Biochemist: The site on RelE/StbE, a bacterial mRNA interferase, mixes greasy side chains with charges of both signs. How does a nanobody cover the first while accommodating the second?

The target: MPFEILYHPDVKLYDLQNIDKKTREKIKNVIEKRLRVAPQHYGKPLRKTLKGYWKLRVGDYRVVFKISGDEIWILGIIHRKDVY

The starting nanobody: QVQLVESGGGLVQPGGSLRLSCAASGSTFSSDSRGWYRQAPGKQRELVAHITRSGFKIYADSVKGRFTISRDNAKNTVYLQMNSLKPEDTAVYYCNEAKNLAYVLLGGPGEGYLSWGQGTQVTVSS

Predicted complex (target, then binder):
């Protein structure tokens, strides 16, 4: 069953704007392809103290998202080097 | 640079309430996320709550329903209302600023996270 992908306003206004256009479109395509149909297959849970929060690796980027019913909220996108 | 100053800690009986405040001064990131971590003796620092500039909130499961985070962007201040306090809430509470929520959620506090207050002690004891 496909999920509805929703981007948090802060992601649209800030996270994505810090990424070049070509890479931005690649990341969005991977999110739409993978998370719409199998978010729990492609994603990994963040930690047990934050139930419902997940991460997805897209090349050199990490995408954090929340699964809520039939919706997936994209909450952040950052480069792997900025994570640690 | 941003400077963070916590206030509102103290000693309280179980079941009581406290309100923590964190005032920020100086430059801030345009998409900042602010909130609270805590560290009890002998334990690692753990996330309590964070709130984005646009008002999106996250809470650790252990405090959901008891704690409420809020922010007043005009005053550059973030608040943590702590209700129904328990002895296990005893800790030093640290105010924190991160570039965005992804840094908080991924749990990697390295050089890209950002500013920390000096902490305020909360003690819940009868």
């Amino acid at each position: 069953m496909p999920f509805e992908i929703l981007y948090h306003p802060d992601v649209k206004l800030y996270d994505l704007q810090n990424i070049d256009k070509k890479t931005r479109e690649k990341i969005k395509n991977v999110i739409e392809k993978r998370l719409r149909v199998a978010p729990q297959h492609y994603g990994k849970p963040l930690r047990k103290t934050l139930k419902g929060y997940w991460k997805l690796r897209v090349g050199d980027y990490r995408v954090v998202f929340k699964i809520s019913g039939d919706e997936i909220w994209i909450l952040g996108i950052i480069h792997r080097k900025d994570v640690y | 640079q941003v400077q963070l100053v916590e206030s509102g800690g103290g000693l309280v009986q179980p079941g009581g309430s406290l309100r923590l405040s964190c005032a920020a001064s100086g430059s801030t990131f345009s998409s900042d996320s602010r909130g609270w971590y805590r560290q009890a003796p002998g334990k690692q620092r753990e996330l309590v709550a964070h709130i984005t500039r646009s008002g999106f909130k996250i809470y650790a499961d252990s405090v959901k329903g008891r704690f409420t985070i809020s922010r007043d962007n005009a005053k550059n201040t973030v608040y943590l209302q702590m209700n129904s306090l328990k002895p296990e809430d005893t800790a030093v509470y640290y105010c924190n600023e991160a570039k965005n929520l992804a840094y908080v959620l991924l749990g990697g506090p390295g050089e890209g996270y950002l500013s920390w207050g000096q902490g305020t002690q909360v003690t819940v004891s009868s």

Structural biologist: Structures and binding effects here are computed, not measured, and may be mistaken. Numbering runs sequentially along each chain, not by an antibody scheme. Every variant is compared with the baseline, the best design so far.

Biochemist: Take p.Ala102Phe in the nanobody's CDR3, where alanine rests against target Gly76 and Ile78.

Structural biologist: It ranks worse. The ring reaches target Arg62 through Val64 and Gly76 through Ile78, but binder Leu106 loses target Lys55 and Ile78. The added bulk probably displaces its neighbour.

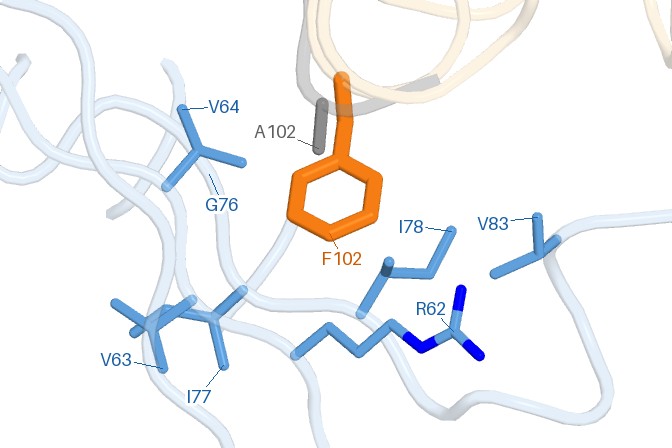
Binder p.Ala102Phe near target Val64, Gly76 and Ile78, with the old side chain gray, the new orange and target residues blue. Here and below, any dashes link polar atoms that lie close in one sampled model; the text counts only contacts that most of the models share.

Biochemist: What about p.Ser31Trp with p.Leu105Val? The CDR1 serine touches target Tyr14; the CDR3 leucine sits among target Leu46, Tyr53, Val64 and Leu75, hydrogen-bonding to Arg47 through its backbone.

Structural biologist: The pair is inferior by the score. Tryptophan keeps Tyr14, while valine loses Tyr53, Leu75 and the hydrogen bond. Valine may underfill the pocket, though either edit could be responsible.

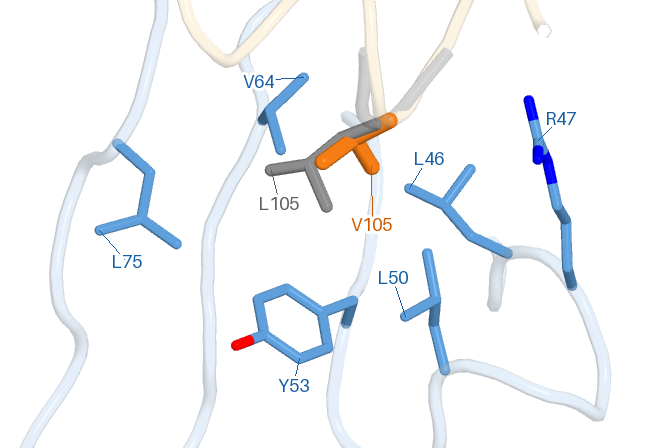
Binder p.Leu105Val with target Leu46, Tyr53, Val64 and Leu75.

Biochemist: And p.Phe56Tyr with p.Gly108Val? The CDR2 ring lies against target His8 and Leu75; the CDR3 glycine grazes target Tyr84.

Structural biologist: The ranking is about level, so the baseline stands. Tyrosine adds a hydrogen bond to target Tyr53 and valine meets target Val83, but binder Leu106 loses Val83. Gains and losses may cancel.

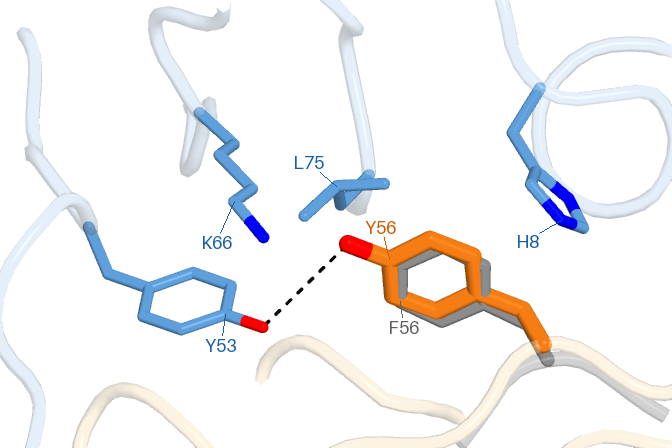
Binder p.Phe56Tyr with target His8, Tyr53 and Leu75.

Biochemist: Suppose that ring and the pocket leucine change together, as p.Phe56Ile and p.Leu105Tyr?

Structural biologist: Binding is far less likely, by the model, and no reliable complex emerges. Tyrosine might overfill the pocket, or isoleucine might replace the flat ring poorly.

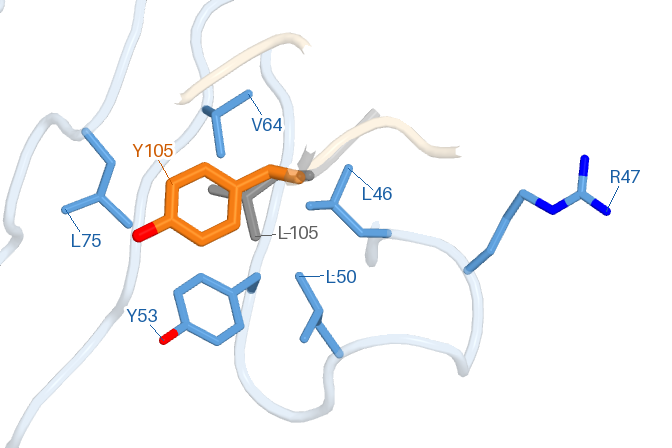
Binder p.Leu105Tyr with target Leu46, Tyr53 and Val64.

Biochemist: Consider p.Ile58Ala, p.Asn100Leu and p.Leu101Tyr. In CDR2, Ile58 contacts target Tyr53; in CDR3, Asn100 hydrogen-bonds to target Asp15 and Leu101 brushes target Leu75.

Structural biologist: This ranks far worse, with no dependable pose. Trimming a hydrophobic contact and denying Asp15 a polar partner could both cost something.

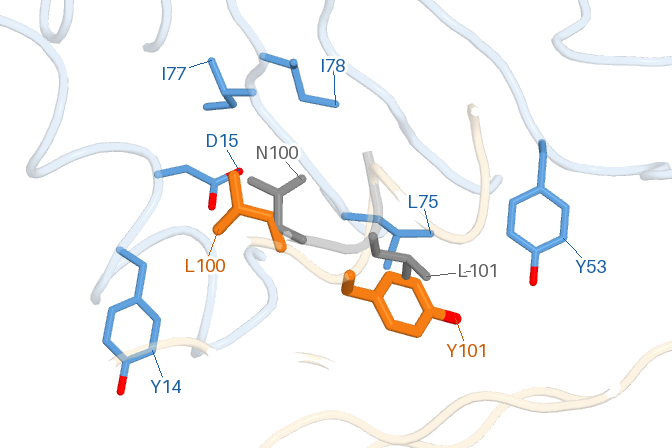
Binder p.Asn100Leu and p.Leu101Tyr with target Asp15 and Leu75.

Biochemist: How about p.Asn100Asp with p.Tyr103Asp, whose CDR3 ring covers target Ile78 and Asp82?

Structural biologist: They are predicted to impair binding. Binder Asp100 sits close to target Asp15, suggesting repulsion, and Asp103 hardly reaches Ile78.

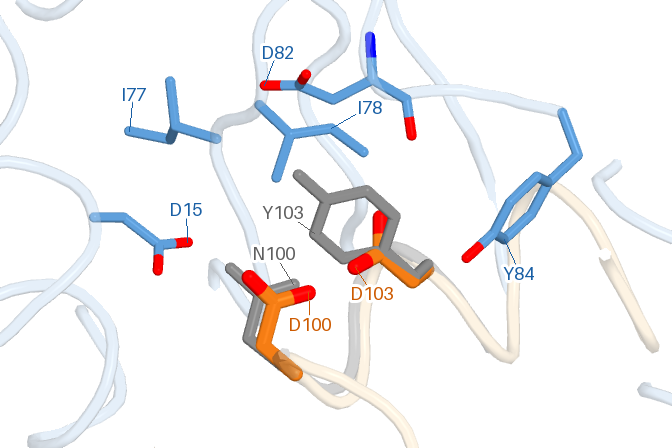
Binder p.Asn100Asp and p.Tyr103Asp with target Asp15, Ile78 and Asp82.

Biochemist: Now p.Tyr59Gln, p.Leu105Arg and p.Leu106Lys. Tyr59 in CDR2 skims target Leu50, Leu105 fills its pocket, and Leu106 contacts target Lys55, Val64, Ile78 and Val83.

Structural biologist: The variant is far inferior by the score and cannot be placed with confidence. Burying two charges on a largely hydrophobic patch is a plausible cause.

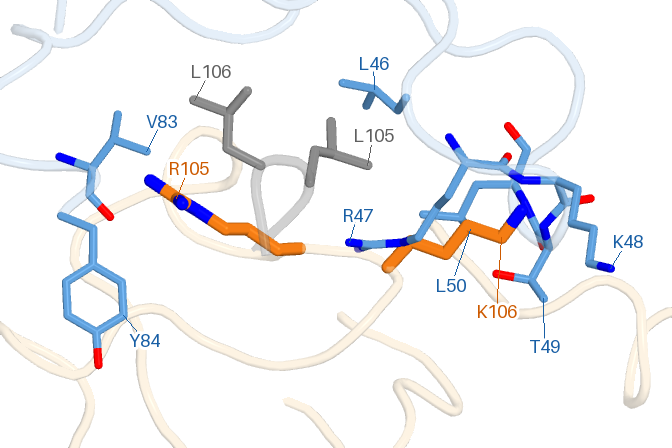
Binder p.Leu105Arg and p.Leu106Lys, laid onto the baseline pose, near target Leu46, Arg47 and Val83.

Biochemist: What does p.Phe56Tyr do alone, against target His8 and Leu75?

Structural biologist: The ranking is essentially unchanged, and phenylalanine stays. Both contacts persist without the extra hydrogen bond, so the hydroxyl seems dispensable.

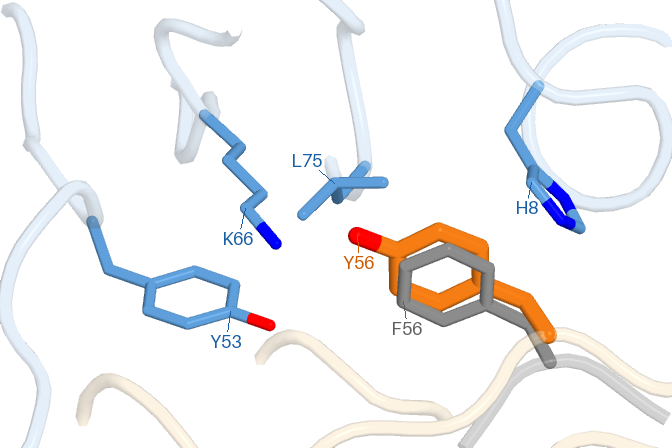
Binder p.Phe56Tyr with target His8, Lys66 and Leu75.

Biochemist: Take p.Ser30Ile, p.Asn100Arg and p.Gly107Asp. Ser30 in CDR1 touches target Tyr14, Asn100 bonds to target Asp15, and Gly107 in CDR3 just reaches target Arg47.

Structural biologist: This ranks better and becomes the baseline. Isoleucine keeps Tyr14, arginine forms a salt bridge with Asp15, and aspartate forms one with Arg47. Matching charges plausibly outweighs the hydrogen bonds that binder Thr52 and Ser54 lose to target Asp10.

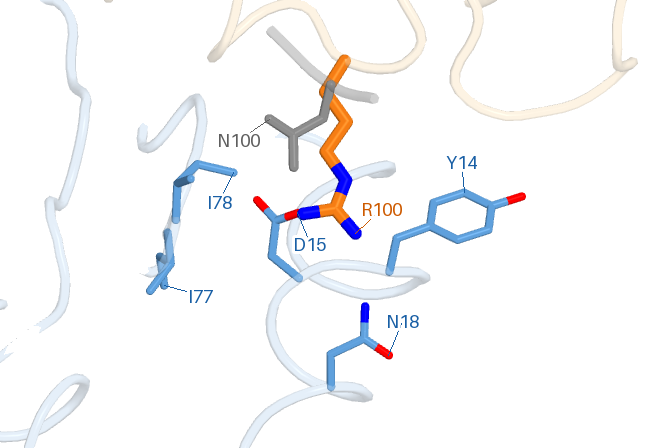
Binder p.Asn100Arg with target Tyr14, Asp15 and Asn18.

Biochemist: And p.Gly108Val with p.Gly110Arg? Both CDR3 glycines graze target Tyr84, and Gly108 also Val83.

Structural biologist: Binding is more likely, by the model, so both carry forward. Valine takes over target Val83 from binder Leu106; arginine finds no stable partner. Replacing glycines might stiffen the loop, but the contacts explain little.

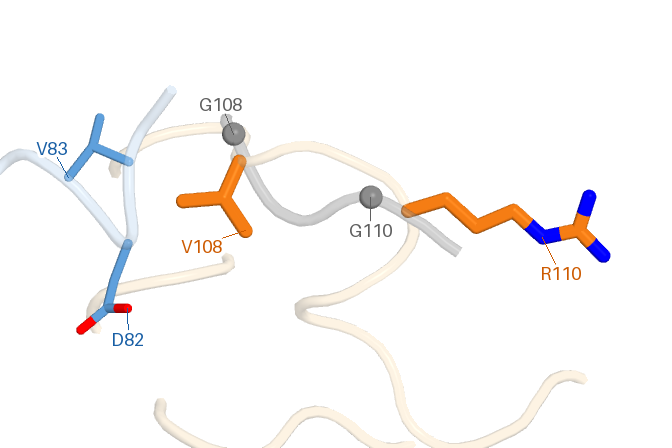
Binder p.Gly108Val and p.Gly110Arg with target Asp82 and Val83.

Biochemist: What of p.Arg100Gly, at the salt bridge to target Asp15?

Structural biologist: It ranks worse. Glycine makes no lasting contact, and binder Phe56 loses target Trp73. This single edit supports a real role for the arginine in the model, probably through charge pairing.

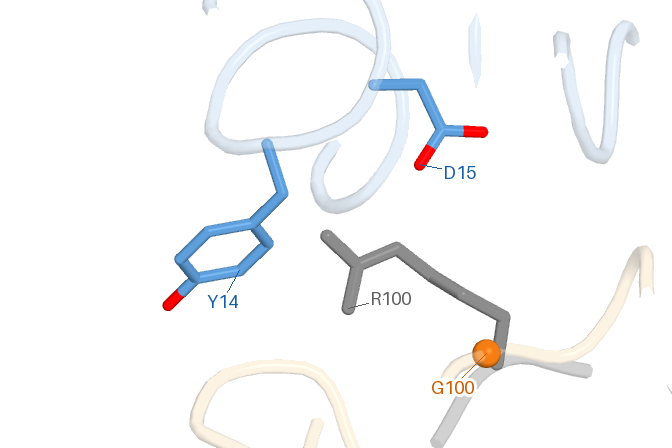
Binder p.Arg100Gly with target Tyr14 and Asp15.

Biochemist: Consider p.Ser31Ile, p.Arg100Asn and p.Tyr103Asn, whose old residues engage target Tyr14, Asp15 and Ile78 respectively.

Structural biologist: They are predicted to impair binding greatly. Isoleucine keeps Tyr14, but the asparagines only skim their partners. Losing both the salt bridge and the ring's cover probably adds up.

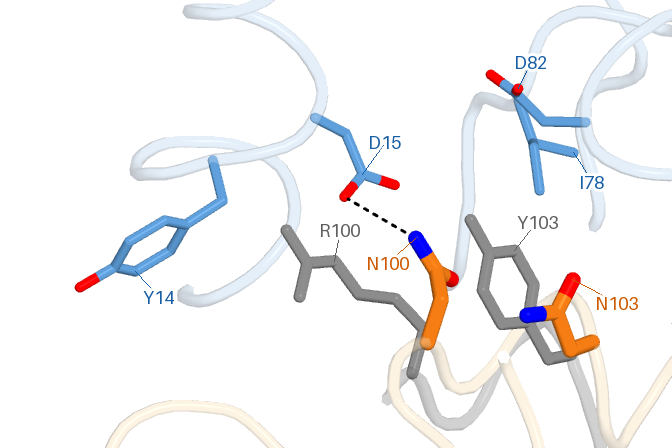
Binder p.Arg100Asn and p.Tyr103Asn with target Asp15, Ile78 and Asp82.

Biochemist: How do p.Leu105Ile and p.Val108Trp fare? The leucine here contacts target Tyr53, Val64 and Leu75, and the valine target Val83.

Structural biologist: They are inferior by the score. Isoleucine keeps those partners and tryptophan adds target Arg62 and Ile78, while binder Leu106 loses Ile78. Crowding is possible, as is a poorer fit for isoleucine's branched shape.

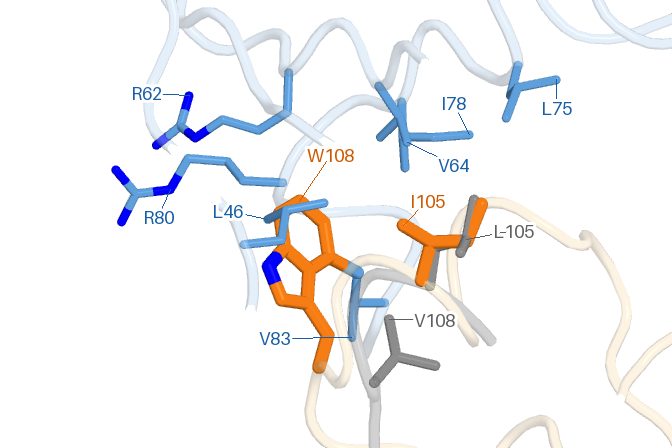
Binder p.Leu105Ile and p.Val108Trp with target Arg62, Val64, Ile78 and Val83.

Biochemist: And p.Pro109Leu, where the CDR3 proline lightly touches target Val83 and Tyr84?

Structural biologist: It is superior by the score and joins the baseline. Leucine has no steady contact itself, but binder Arg110 now hydrogen-bonds to the backbone of target Lys81, and binder Tyr113 to target Asp82. Removing proline's constraint may let the loop settle.

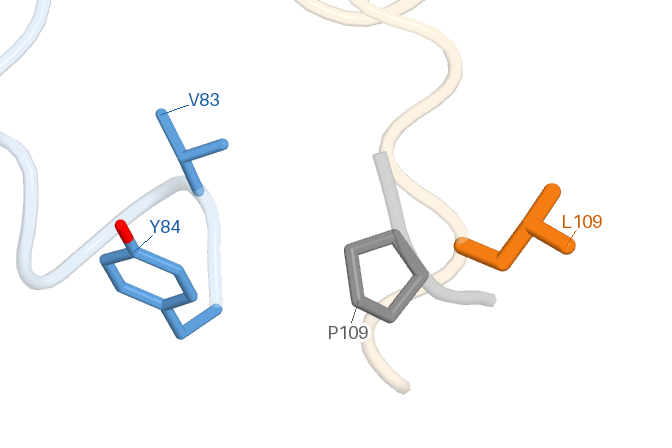
Binder p.Pro109Leu with target Val83 and Tyr84.

Biochemist: What about p.Leu106Gly, p.Asp107Asn and p.Arg110Leu? Leu106 contacts target Val64 and Ile78, Asp107 lies against target Arg47, and Arg110 bonds to the backbone of target Lys81 and Tyr84.

Structural biologist: This ranks far worse, without a trustworthy pose. Hydrophobic bulk, a complementary charge and hydrogen-bond donors vanish together, so their shares are unknown.

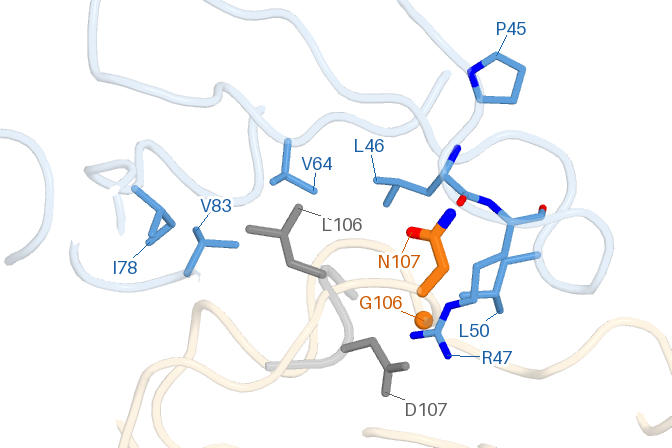
Binder p.Leu106Gly and p.Asp107Asn, laid onto the baseline pose, near target Arg47, Val64 and Ile78.

Biochemist: Take p.Arg100Leu with p.Tyr103Arg, at the bridge to target Asp15 and the ring over target Ile78 and Asp82.

Structural biologist: The model makes binding much less likely. Leucine touches target Tyr14 and Asp15 but cannot pair with the charge. Arg103 keeps Ile78 and bonds to Asp82's backbone, apparently no substitute for the lost bridge and ring.

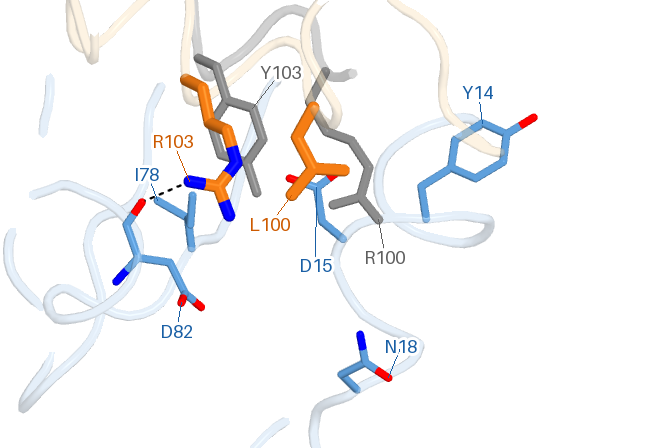
Binder p.Arg100Leu and p.Tyr103Arg with target Asp15, Ile78 and Asp82.

Biochemist: And p.Arg110Lys, where arginine bonds to the backbone of target Lys81 and Tyr84?

Structural biologist: Predicted binding is about the same, and arginine stays. Lysine keeps both bonds, suggesting that either long, positive donor serves.

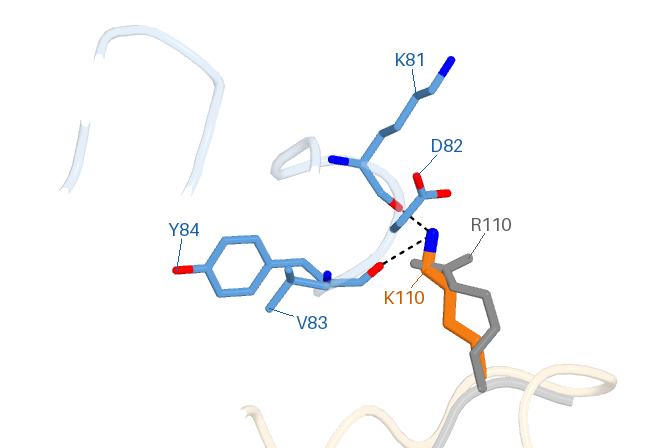
Binder p.Arg110Lys with target Lys81, Asp82 and Tyr84.

Biochemist: Which design is best overall?

Structural biologist: The one carrying p.Ser30Ile, p.Asn100Arg, p.Gly107Asp, p.Gly108Val, p.Pro109Leu and p.Gly110Arg. It ranks far better than the start, with a confidently predicted interface.

Its sequence: QVQLVESGGGLVQPGGSLRLSCAASGSTFISDSRGWYRQAPGKQRELVAHITRSGFKIYADSVKGRFTISRDNAKNTVYLQMNSLKPEDTAVYYCNEAKRLAYVLLDVLREGYLSWGQGTQVTVSS

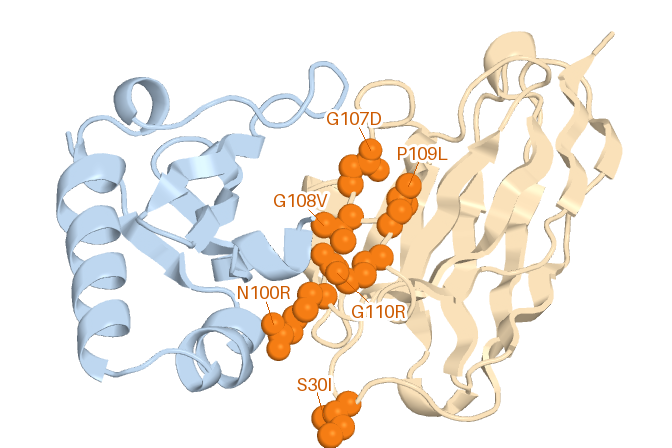
The final complex, target pale blue and binder pale orange, with side chains that differ from the start as orange spheres.

Biochemist: So what does this target want?

Structural biologist: The predictions favor a snug hydrophobic centre: binder Leu105 and Leu106 on the patch around target Val64, a small residue at binder position 102, Tyr103 over target Ile78, and an aromatic ring at binder position 56 against target His8 and Leu75.

Around that centre, they favor binder Arg100 opposite target Asp15, arginine or lysine at binder position 110 for the target's C-terminal backbone, and leucine over proline at binder position 109. Binder Asp107 beside target Arg47 and Val108 against target Val83 look suitable, though neither is tested alone.

They disfavor bulk at binder position 102 and, with less certainty because those edits come in groups, an acid facing target Asp15, charges in place of the central leucines, and reshaping binder Leu105. More contacts alone do not make a better prediction.